A threonine at the start of a short helix marks one edge of the site on this target, a PAS domain-containing protein from Rhodospirillales. Beside it lies a surface of prolines, leucines and isoleucines, bordered by charged residues. The structures and binding effects described here all came from computation, and none was measured.

Target sequence: MNRALMRIADYMAGRKHRSEIDPIEIDPDLLPHLFLIDVLREAASPTPRLRIRLTGTALDQAFGRSVKGHPLEEFMHGPRSADVLDAFRACATNHVPIWMRQIVEIRDKPARYVEGVVFHLDPDVICGGLILGEMTTKNPASSFEKRFLST

Starting binder, a 76-residue minibinder: MDKISIEDVDEIIKIVDKAIKKNDNKDIVDILYEIINERFPDNDALIKIFKNLLKKKSGKKVIFNLKDVLELHKDL

A model of the two together, with the target as the first chain:
Amino acid sequence: MNRALMRIADYMAGRKHRSEIDPIEIDPDLLPHLFLIDVLREAASPTPRLRIRLTGTALDQAFGRSVKGHPLEEFMHGPRSADVLDAFRACATNHVPIWMRQIVEIRDKPARYVEGVVFHLDPDVICGGLILGEMTTKNPASSFEKRFLST
Amino acid sequence: MDKISIEDVDEIIKIVDKAIKKNDNKDIVDILYEIINERFPDNDALIKIFKNLLKKKSGKKVIFNLKDVLELHKDL
């Protein structure tokens, strides 16, 4: 797990409600990588809808535009996007923290590394962190991995 | 992050966004510090955040980090 994501996870550990988060207590180096996702639960729908509520400035720069207010799936493309969405949905439904990573291979370029953590905050928000990077070698064997985190 | 009203957060974010859009001036950090001290002189938390960010020695990074703190406060 990336060191910044470990520090985010350490801060989030044991915190269950969005009112327990104080931005001044979060290391400023972590803030640009944070995001919030609205968990929209409707009686007529069996699964919650997920909508981007906030992205840190490093994420805004990486996306090249503001993504606030858009459905999360709008930014999920490729063969592993269902796995990523399922992880977010599991976090929203089961209130369990999840680490995940995705390796995206682009022809004739080094593999790209996308790593994140997600935490459910009562009543209706996911808070997480996202790190985008490059790998110098093609590894590991799987292009997607997730792990449930202990609280 | 005691009692920063949503109206005040929105005003500061507008100033920060304008500063980011201009993308040209080391002085903007000093201007933001003066504005924060003038308009929010009794907000110890906000002033402490800004001072702490200034110790990072990155002019533009200070502006982005201030935006990140305020946006998170607003949206939590």

In the starting model, the binder's fourth helix lay across the site. Its D68 hydrogen-bonded to that threonine, target T57, while its L72 sat against target P23, L36 and L54. The binder's third helix reached target I24 and P28. Each mutant carried one substitution and was compared with the baseline, the best design up to that point.

## Mutant 1: position 53

Changing L to V at position 53 was predicted to destabilize the complex severely. In the binder's third helix, L53 had rested against target P28, and with valine no reliable binding arrangement emerged. Valine is shorter and less suited to helices, so lost reach or a weakened helix may have been responsible. The baseline kept L53.

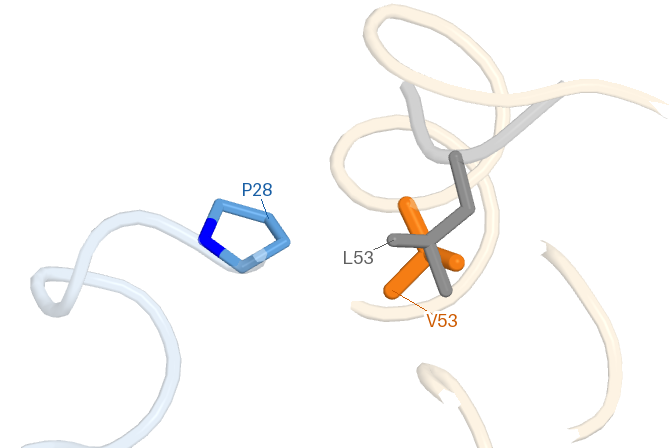
The L to V substitution at position 53 near target P28, with the old side chain in gray, the new one in orange and target residues in blue. In every panel, a dashed line is a polar contact in that particular model; the description keeps to bonds found in a majority of the models.

## Mutant 2: position 65

The mutant with N to I at position 65 came out far ahead in the prediction. N65, in the fourth helix, had only grazed target P28 and P32. Isoleucine settled against P28, and binder D68 gained a contact with target G56. A proline ring offers a nonpolar face, which probably suited a hydrocarbon side chain better than an amide. This mutant became the baseline.

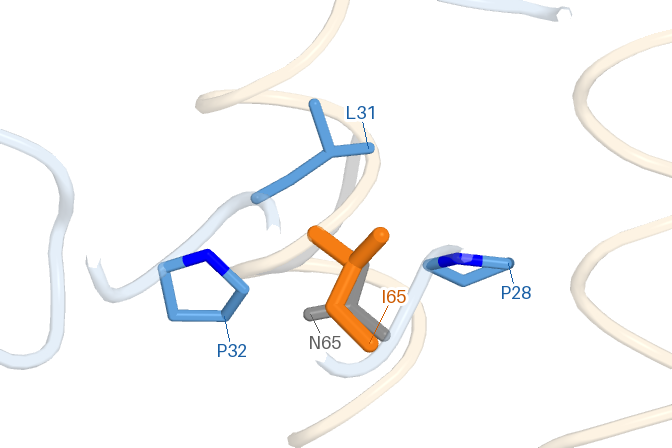
The N to I substitution at position 65, with target P28, L31 and P32.

## Mutant 3: position 64

With F to K at position 64, the design fell far behind in the prediction. F64, in the fourth helix, had lain against target T57, whereas lysine merely brushed T57 and Q61. Binder D68 also lost contact with target P32. A flexible, charged chain was apparently a poor replacement for a broad ring covering the threonine, and F64 stayed.

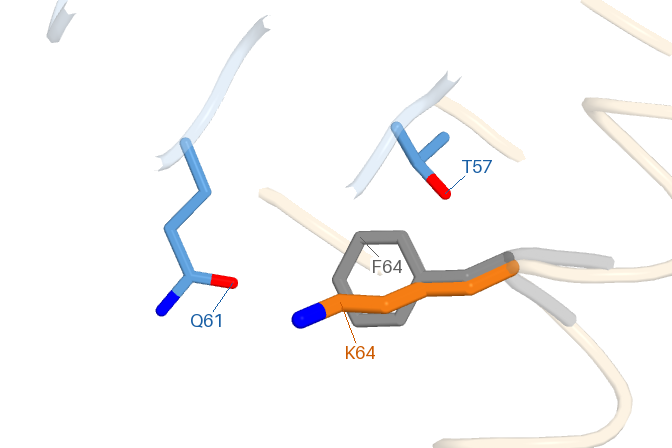
The F to K substitution at position 64, with target T57 and Q61.

## Mutant 4: position 1

Substituting M to R at position 1 was predicted to destabilize the complex greatly. In the baseline, this terminal methionine made only glancing contact with target D22. Arginine might have been expected to pair with that acid, but the mutant could not be placed on the target with confidence. So light an original contact did not explain the size of the loss. M1 was retained.

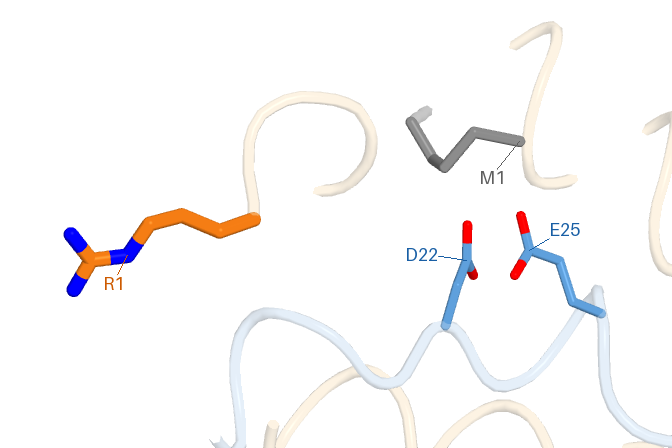
The M to R substitution at position 1, with the mutant laid onto the earlier design's pose near target D22 and E25.

## Mutant 5: position 57

The prediction for K to Y at position 57 was about level with the baseline. Binder K57, in a loop, had no consistent partner in that model. Tyrosine leaned on target P28 and D29 and hydrogen-bonded to D29, while binder D68 lost contact with target P32. The new interactions may have been too exposed to solvent to count for much, and the tyrosine was not carried forward.

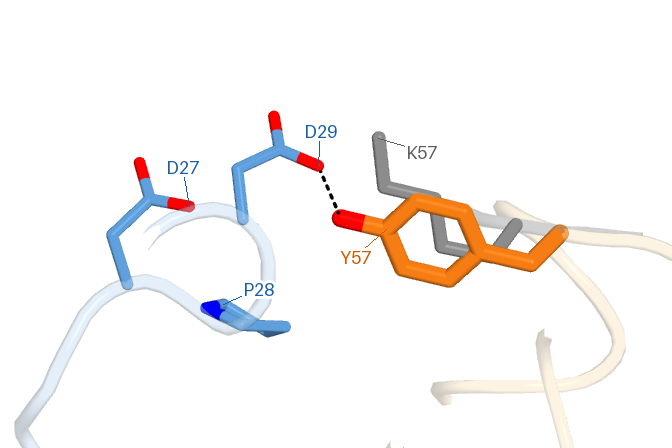
The K to Y substitution at position 57, with target D27, P28 and D29.

## Mutant 6: position 68

A large destabilization of the complex was predicted for D to N at position 68. Binder D68 had nestled among target L31, P32, G56 and T57, hydrogen-bonding to the backbone and side chain of T57. Asparagine, though nearly the same shape, left no dependable pose. The first turn of a helix exposes backbone NH groups that favor a negative charge, so the carboxylate itself probably mattered. D68 remained.

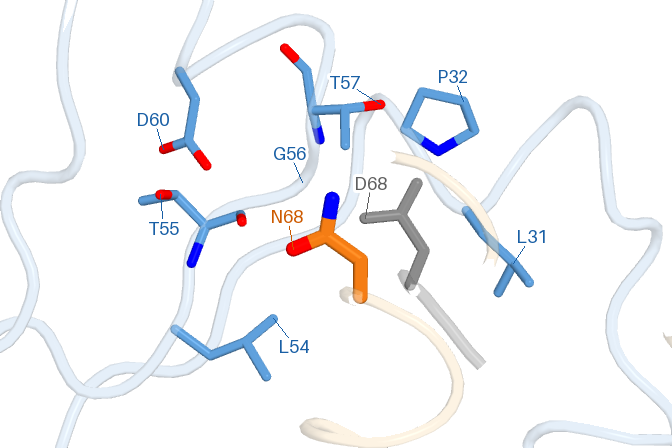
The D to N substitution at position 68, with target residues including L31, P32, G56 and T57.

## Mutant 7: position 72

Changing L to I at position 72 put the design behind in the prediction. Isoleucine preserved the leucine's contacts with target P23 and L54 but met L34 instead of L36. Binder V69 gained target P23, while binder K67, D68 and E71 lost contact with target T57, P32 and L54, respectively. Branching closer to the backbone seemed to alter how the fourth helix sat. The baseline kept L72.

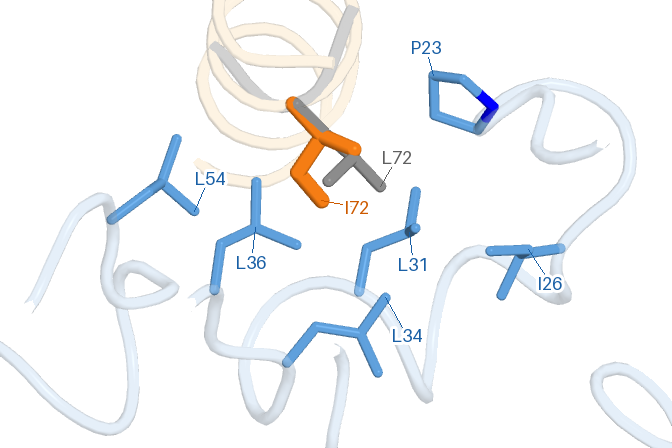
The L to I substitution at position 72, with target residues including P23, L34, L36 and L54.

## Mutant 8: position 8

The D to K substitution at position 8 was predicted to stabilize the complex strongly. Neither residue at this position in the first helix made lasting contact with the target, so contacts did not explain the gain. Reversing the charge might have improved long-range attraction to acidic target residues or steadied the binder's own fold. K8 joined I65 in the new baseline.

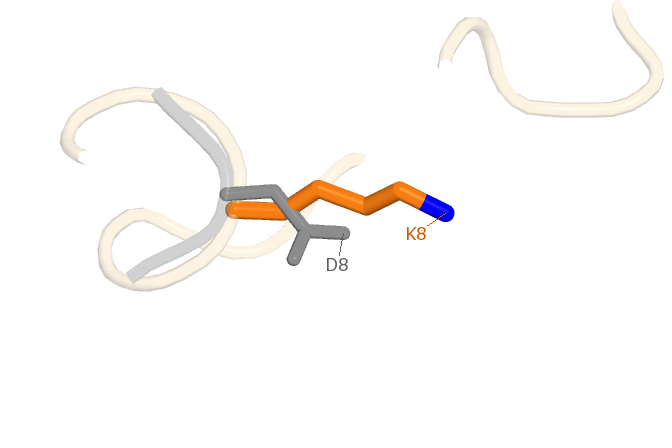
The D to K substitution at position 8, with no target residue close enough to be drawn.

## Mutant 9: position 59

Predicted stability was essentially unchanged by G to P at position 59. Neither residue engaged the target from this spot at the beginning of the fourth helix. Proline is often tolerated in a helix's first turn, which may be why stiffening the backbone cost nothing evident. The glycine stayed.

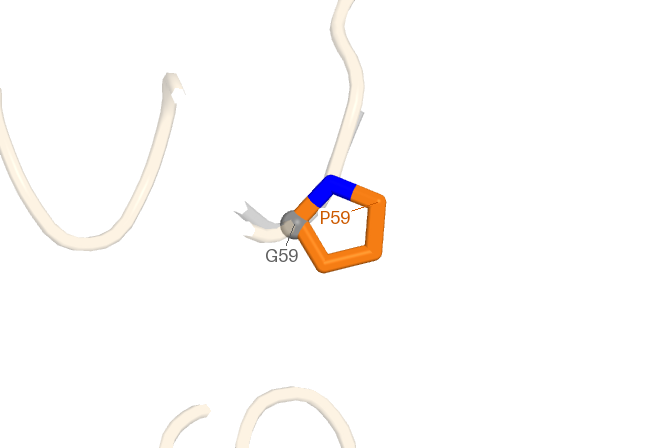
The G to P substitution at position 59, with no target residue near enough to appear.

## Mutant 10: position 67

With K to A at position 67, the mutant came out far behind in the prediction. K67, in the fourth helix, had lain against target T57, and the alanine mutant had no well-defined pose. Lysine's long hydrocarbon stem may have helped enclose the threonine alongside binder F64 and D68, though the lost charge could also have contributed. K67 was kept.

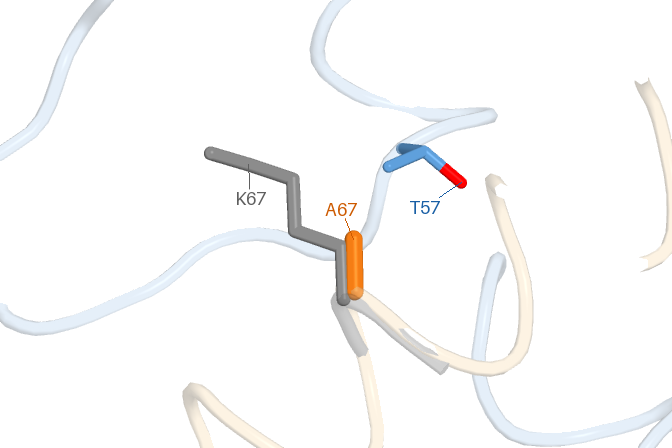
The K to A substitution at position 67, with target T57.

## Mutant 11: position 68

Substituting D to V at position 68 was predicted to destabilize the complex sharply. Valine could not reproduce the aspartate's hydrogen bonds to target T57, and it lay against target P23 and L54 in a shifted pose. Binder F64 gained target L31 and L54, and binder D10 formed a salt bridge with target K68. Meanwhile, binder M1, L53 and K57 lost their links to target I24, P28 and D29, respectively. Together with the asparagine result, this suggested that the carboxylate held the binder in register. D68 again remained.

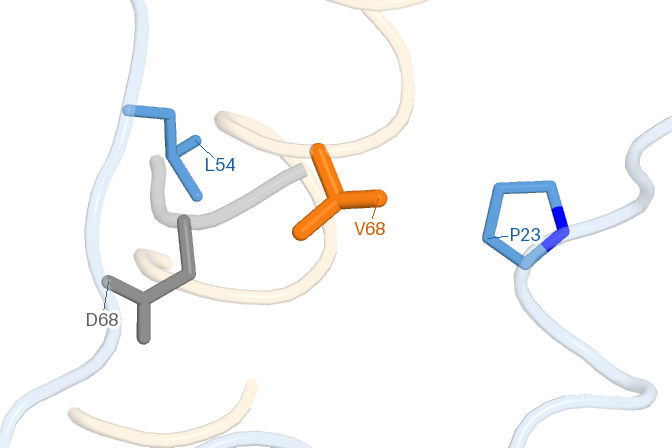
The D to V substitution at position 68, with the old binder laid onto the new pose near target P23 and L54.

## Mutant 12: position 46

The design with L to Y at position 46 finished far behind in the prediction. L46, in the third helix, had just skimmed target I24. Tyrosine reached target I24, P28 and L31 and hydrogen-bonded to the backbone of I26. Its neighbors rearranged: binder F40 and N43 met I24, I49 moved from I24 to P28, M1 left I24, and L53 left P28. The bulky ring apparently made its contacts at the expense of a better overall fit, and it was dropped.

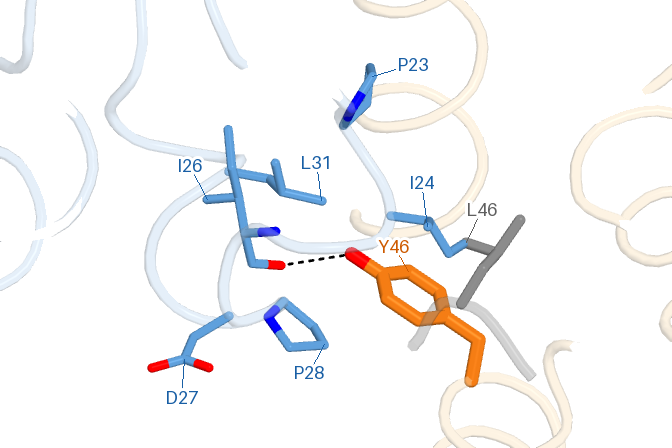
The L to Y substitution at position 46, with the old binder laid onto the new pose near target residues including I24, I26, P28 and L31.

## Mutant 13: position 71

Changing E to R at position 71 left the design neither ahead nor behind in the prediction. Both side chains extended from the fourth helix to lie against target L54. Arginine added a hydrogen bond to the backbone of target T55 and a salt bridge with target D60. Binder L46 gained target I24, while binder D68 lost target P32. With target D60 and K68 both nearby, this edge seemed to accommodate either charge. E71 stayed.

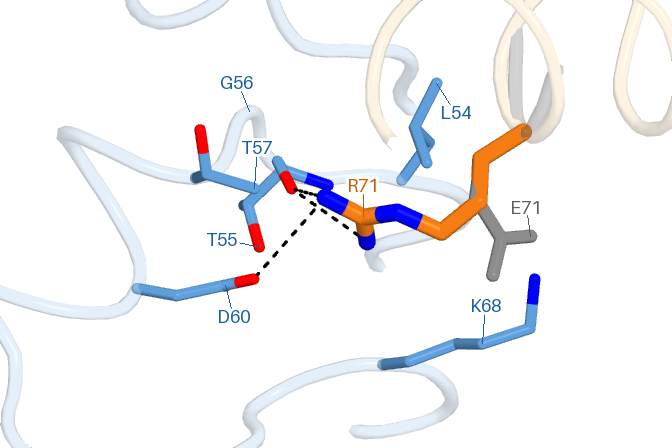
The E to R substitution at position 71, with target residues including L54, T55, D60 and K68.

## Mutant 14: position 49

The I to V substitution at position 49 made little difference to predicted stability. I49, in the third helix, had pressed against target I24, whereas the shorter valine only brushed I24 and P28. Binder L46 gained contact with I24, perhaps making up the difference. The baseline was unchanged.

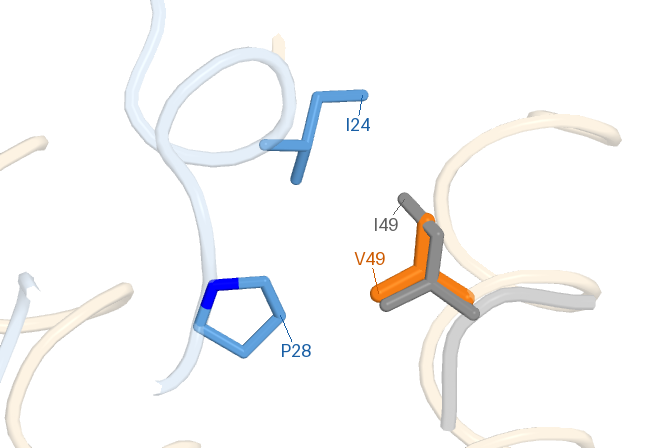
The I to V substitution at position 49, with target I24 and P28.

## Mutant 15: position 72

Trimming L to A at position 72 was predicted to destabilize the complex. Alanine still touched target P23 but no longer reached L36 or L54. Binder L46 gained target I24, and binder D68 lost target P32. Both alanine and isoleucine had given up target L36, suggesting that leucine's reach toward that strand residue was useful. L72 was retained.

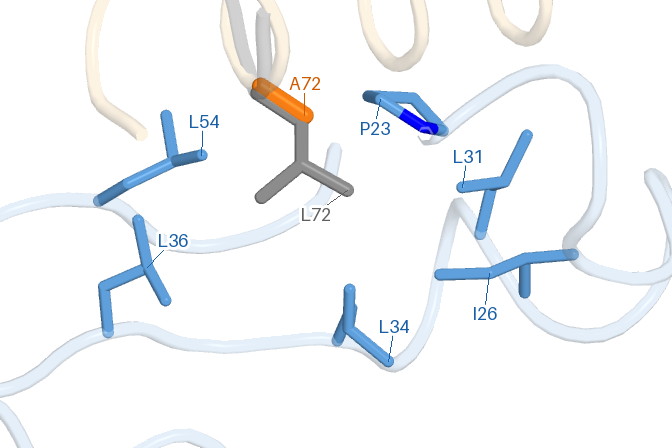
The L to A substitution at position 72, with target residues including P23, L36 and L54.

## Mutant 16: position 65

The prediction placed I to L at position 65 far behind the baseline. Leucine kept the isoleucine's contact with target P28 and added P32. Binder V69 also gained target L31, and binder E71 formed a salt bridge with target K68. These additions did not explain the loss. Since isoleucine had beaten both asparagine and leucine, its particular shape probably mattered as well as its nonpolar character. I65 stayed.

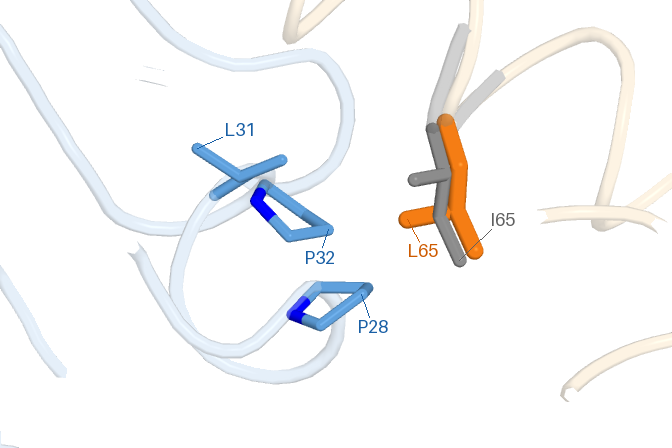
The I to L substitution at position 65, with target P28, L31 and P32.

## Mutant 17: position 69

Changing V to F at position 69 was predicted to stabilize the complex. From the fourth helix, V69 had fallen just short of firm contact with target P23, I24 and L31. Phenylalanine sat against all of them, and binder L46 gained contact with I24. The ring appeared to fill a nonpolar gap without displacing its neighbors. F69 was carried into the baseline.

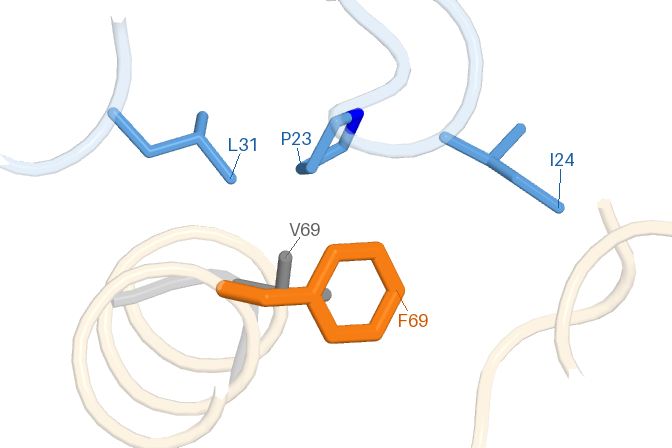
The V to F substitution at position 69, with target P23, I24 and L31.

## Mutant 18: position 49

With I to T at position 49, the design roughly tied the baseline in the prediction. Threonine maintained the isoleucine's contact with target I24, presumably through its methyl group. As with valine, a smaller branched side chain seemed sufficient here, even one bearing a hydroxyl. The baseline kept I49.

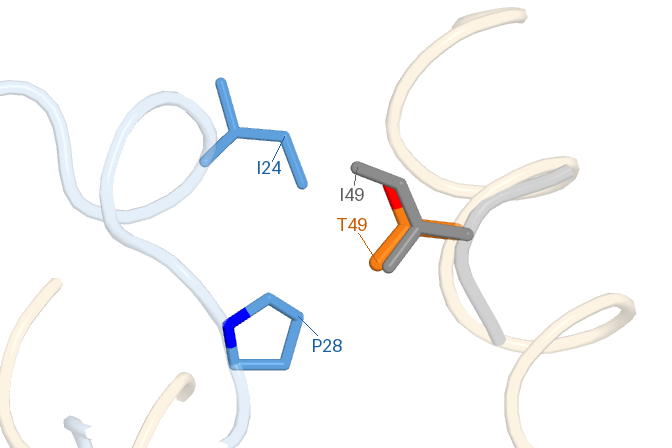
The I to T substitution at position 49, with target I24 and P28.

## The resulting design

The best design was mutant 17, which combined N to I at position 65, D to K at position 8 and V to F at position 69. It came out far ahead of the starting binder in the prediction, with a confidently modelled interface.

Final sequence: MDKISIEKVDEIIKIVDKAIKKNDNKDIVDILYEIINERFPDNDALIKIFKNLLKKKSGKKVIFILKDFLELHKDL

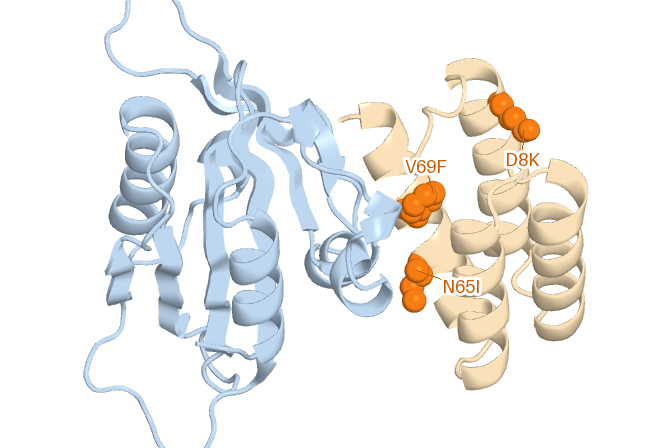
The whole final complex, with the target in pale blue, the binder in pale orange and side chains that differ from the start as orange spheres.

## What this target wanted

The predictions favored an interface carried by the binder's fourth helix. They preferred aspartate at position 68 to hydrogen-bond with target T57, flanked by the ring of F64 and the long side chain of K67. On the nonpolar surface, they favored isoleucine at 65 against target P28, phenylalanine at 69 over target P23, I24 and L31, and leucine at 72 reaching target L36 and L54. Binder D75 and L76 completed the modelled interface, D75 through backbone hydrogen bonds to target R18 and R53 and L76 against target I21, P23 and L36, but neither was varied.

Outside that helix, the predictions favored leucine at 53 against target P28, methionine over arginine at 1, and lysine over aspartate at 8, the last two for reasons the contacts left open. Positions 49, 57, 59 and 71 tolerated the substitutions tried.

The predictions argued against removing the carboxylate at 68, shortening the side chains at 53, 67 or 72, putting lysine at 64 or tyrosine at 46, and interchanging leucine and isoleucine at 65 or 72. Extra contacts alone were a poor guide: added bulk was favored where it filled a nonpolar gap and left the surrounding interface in place.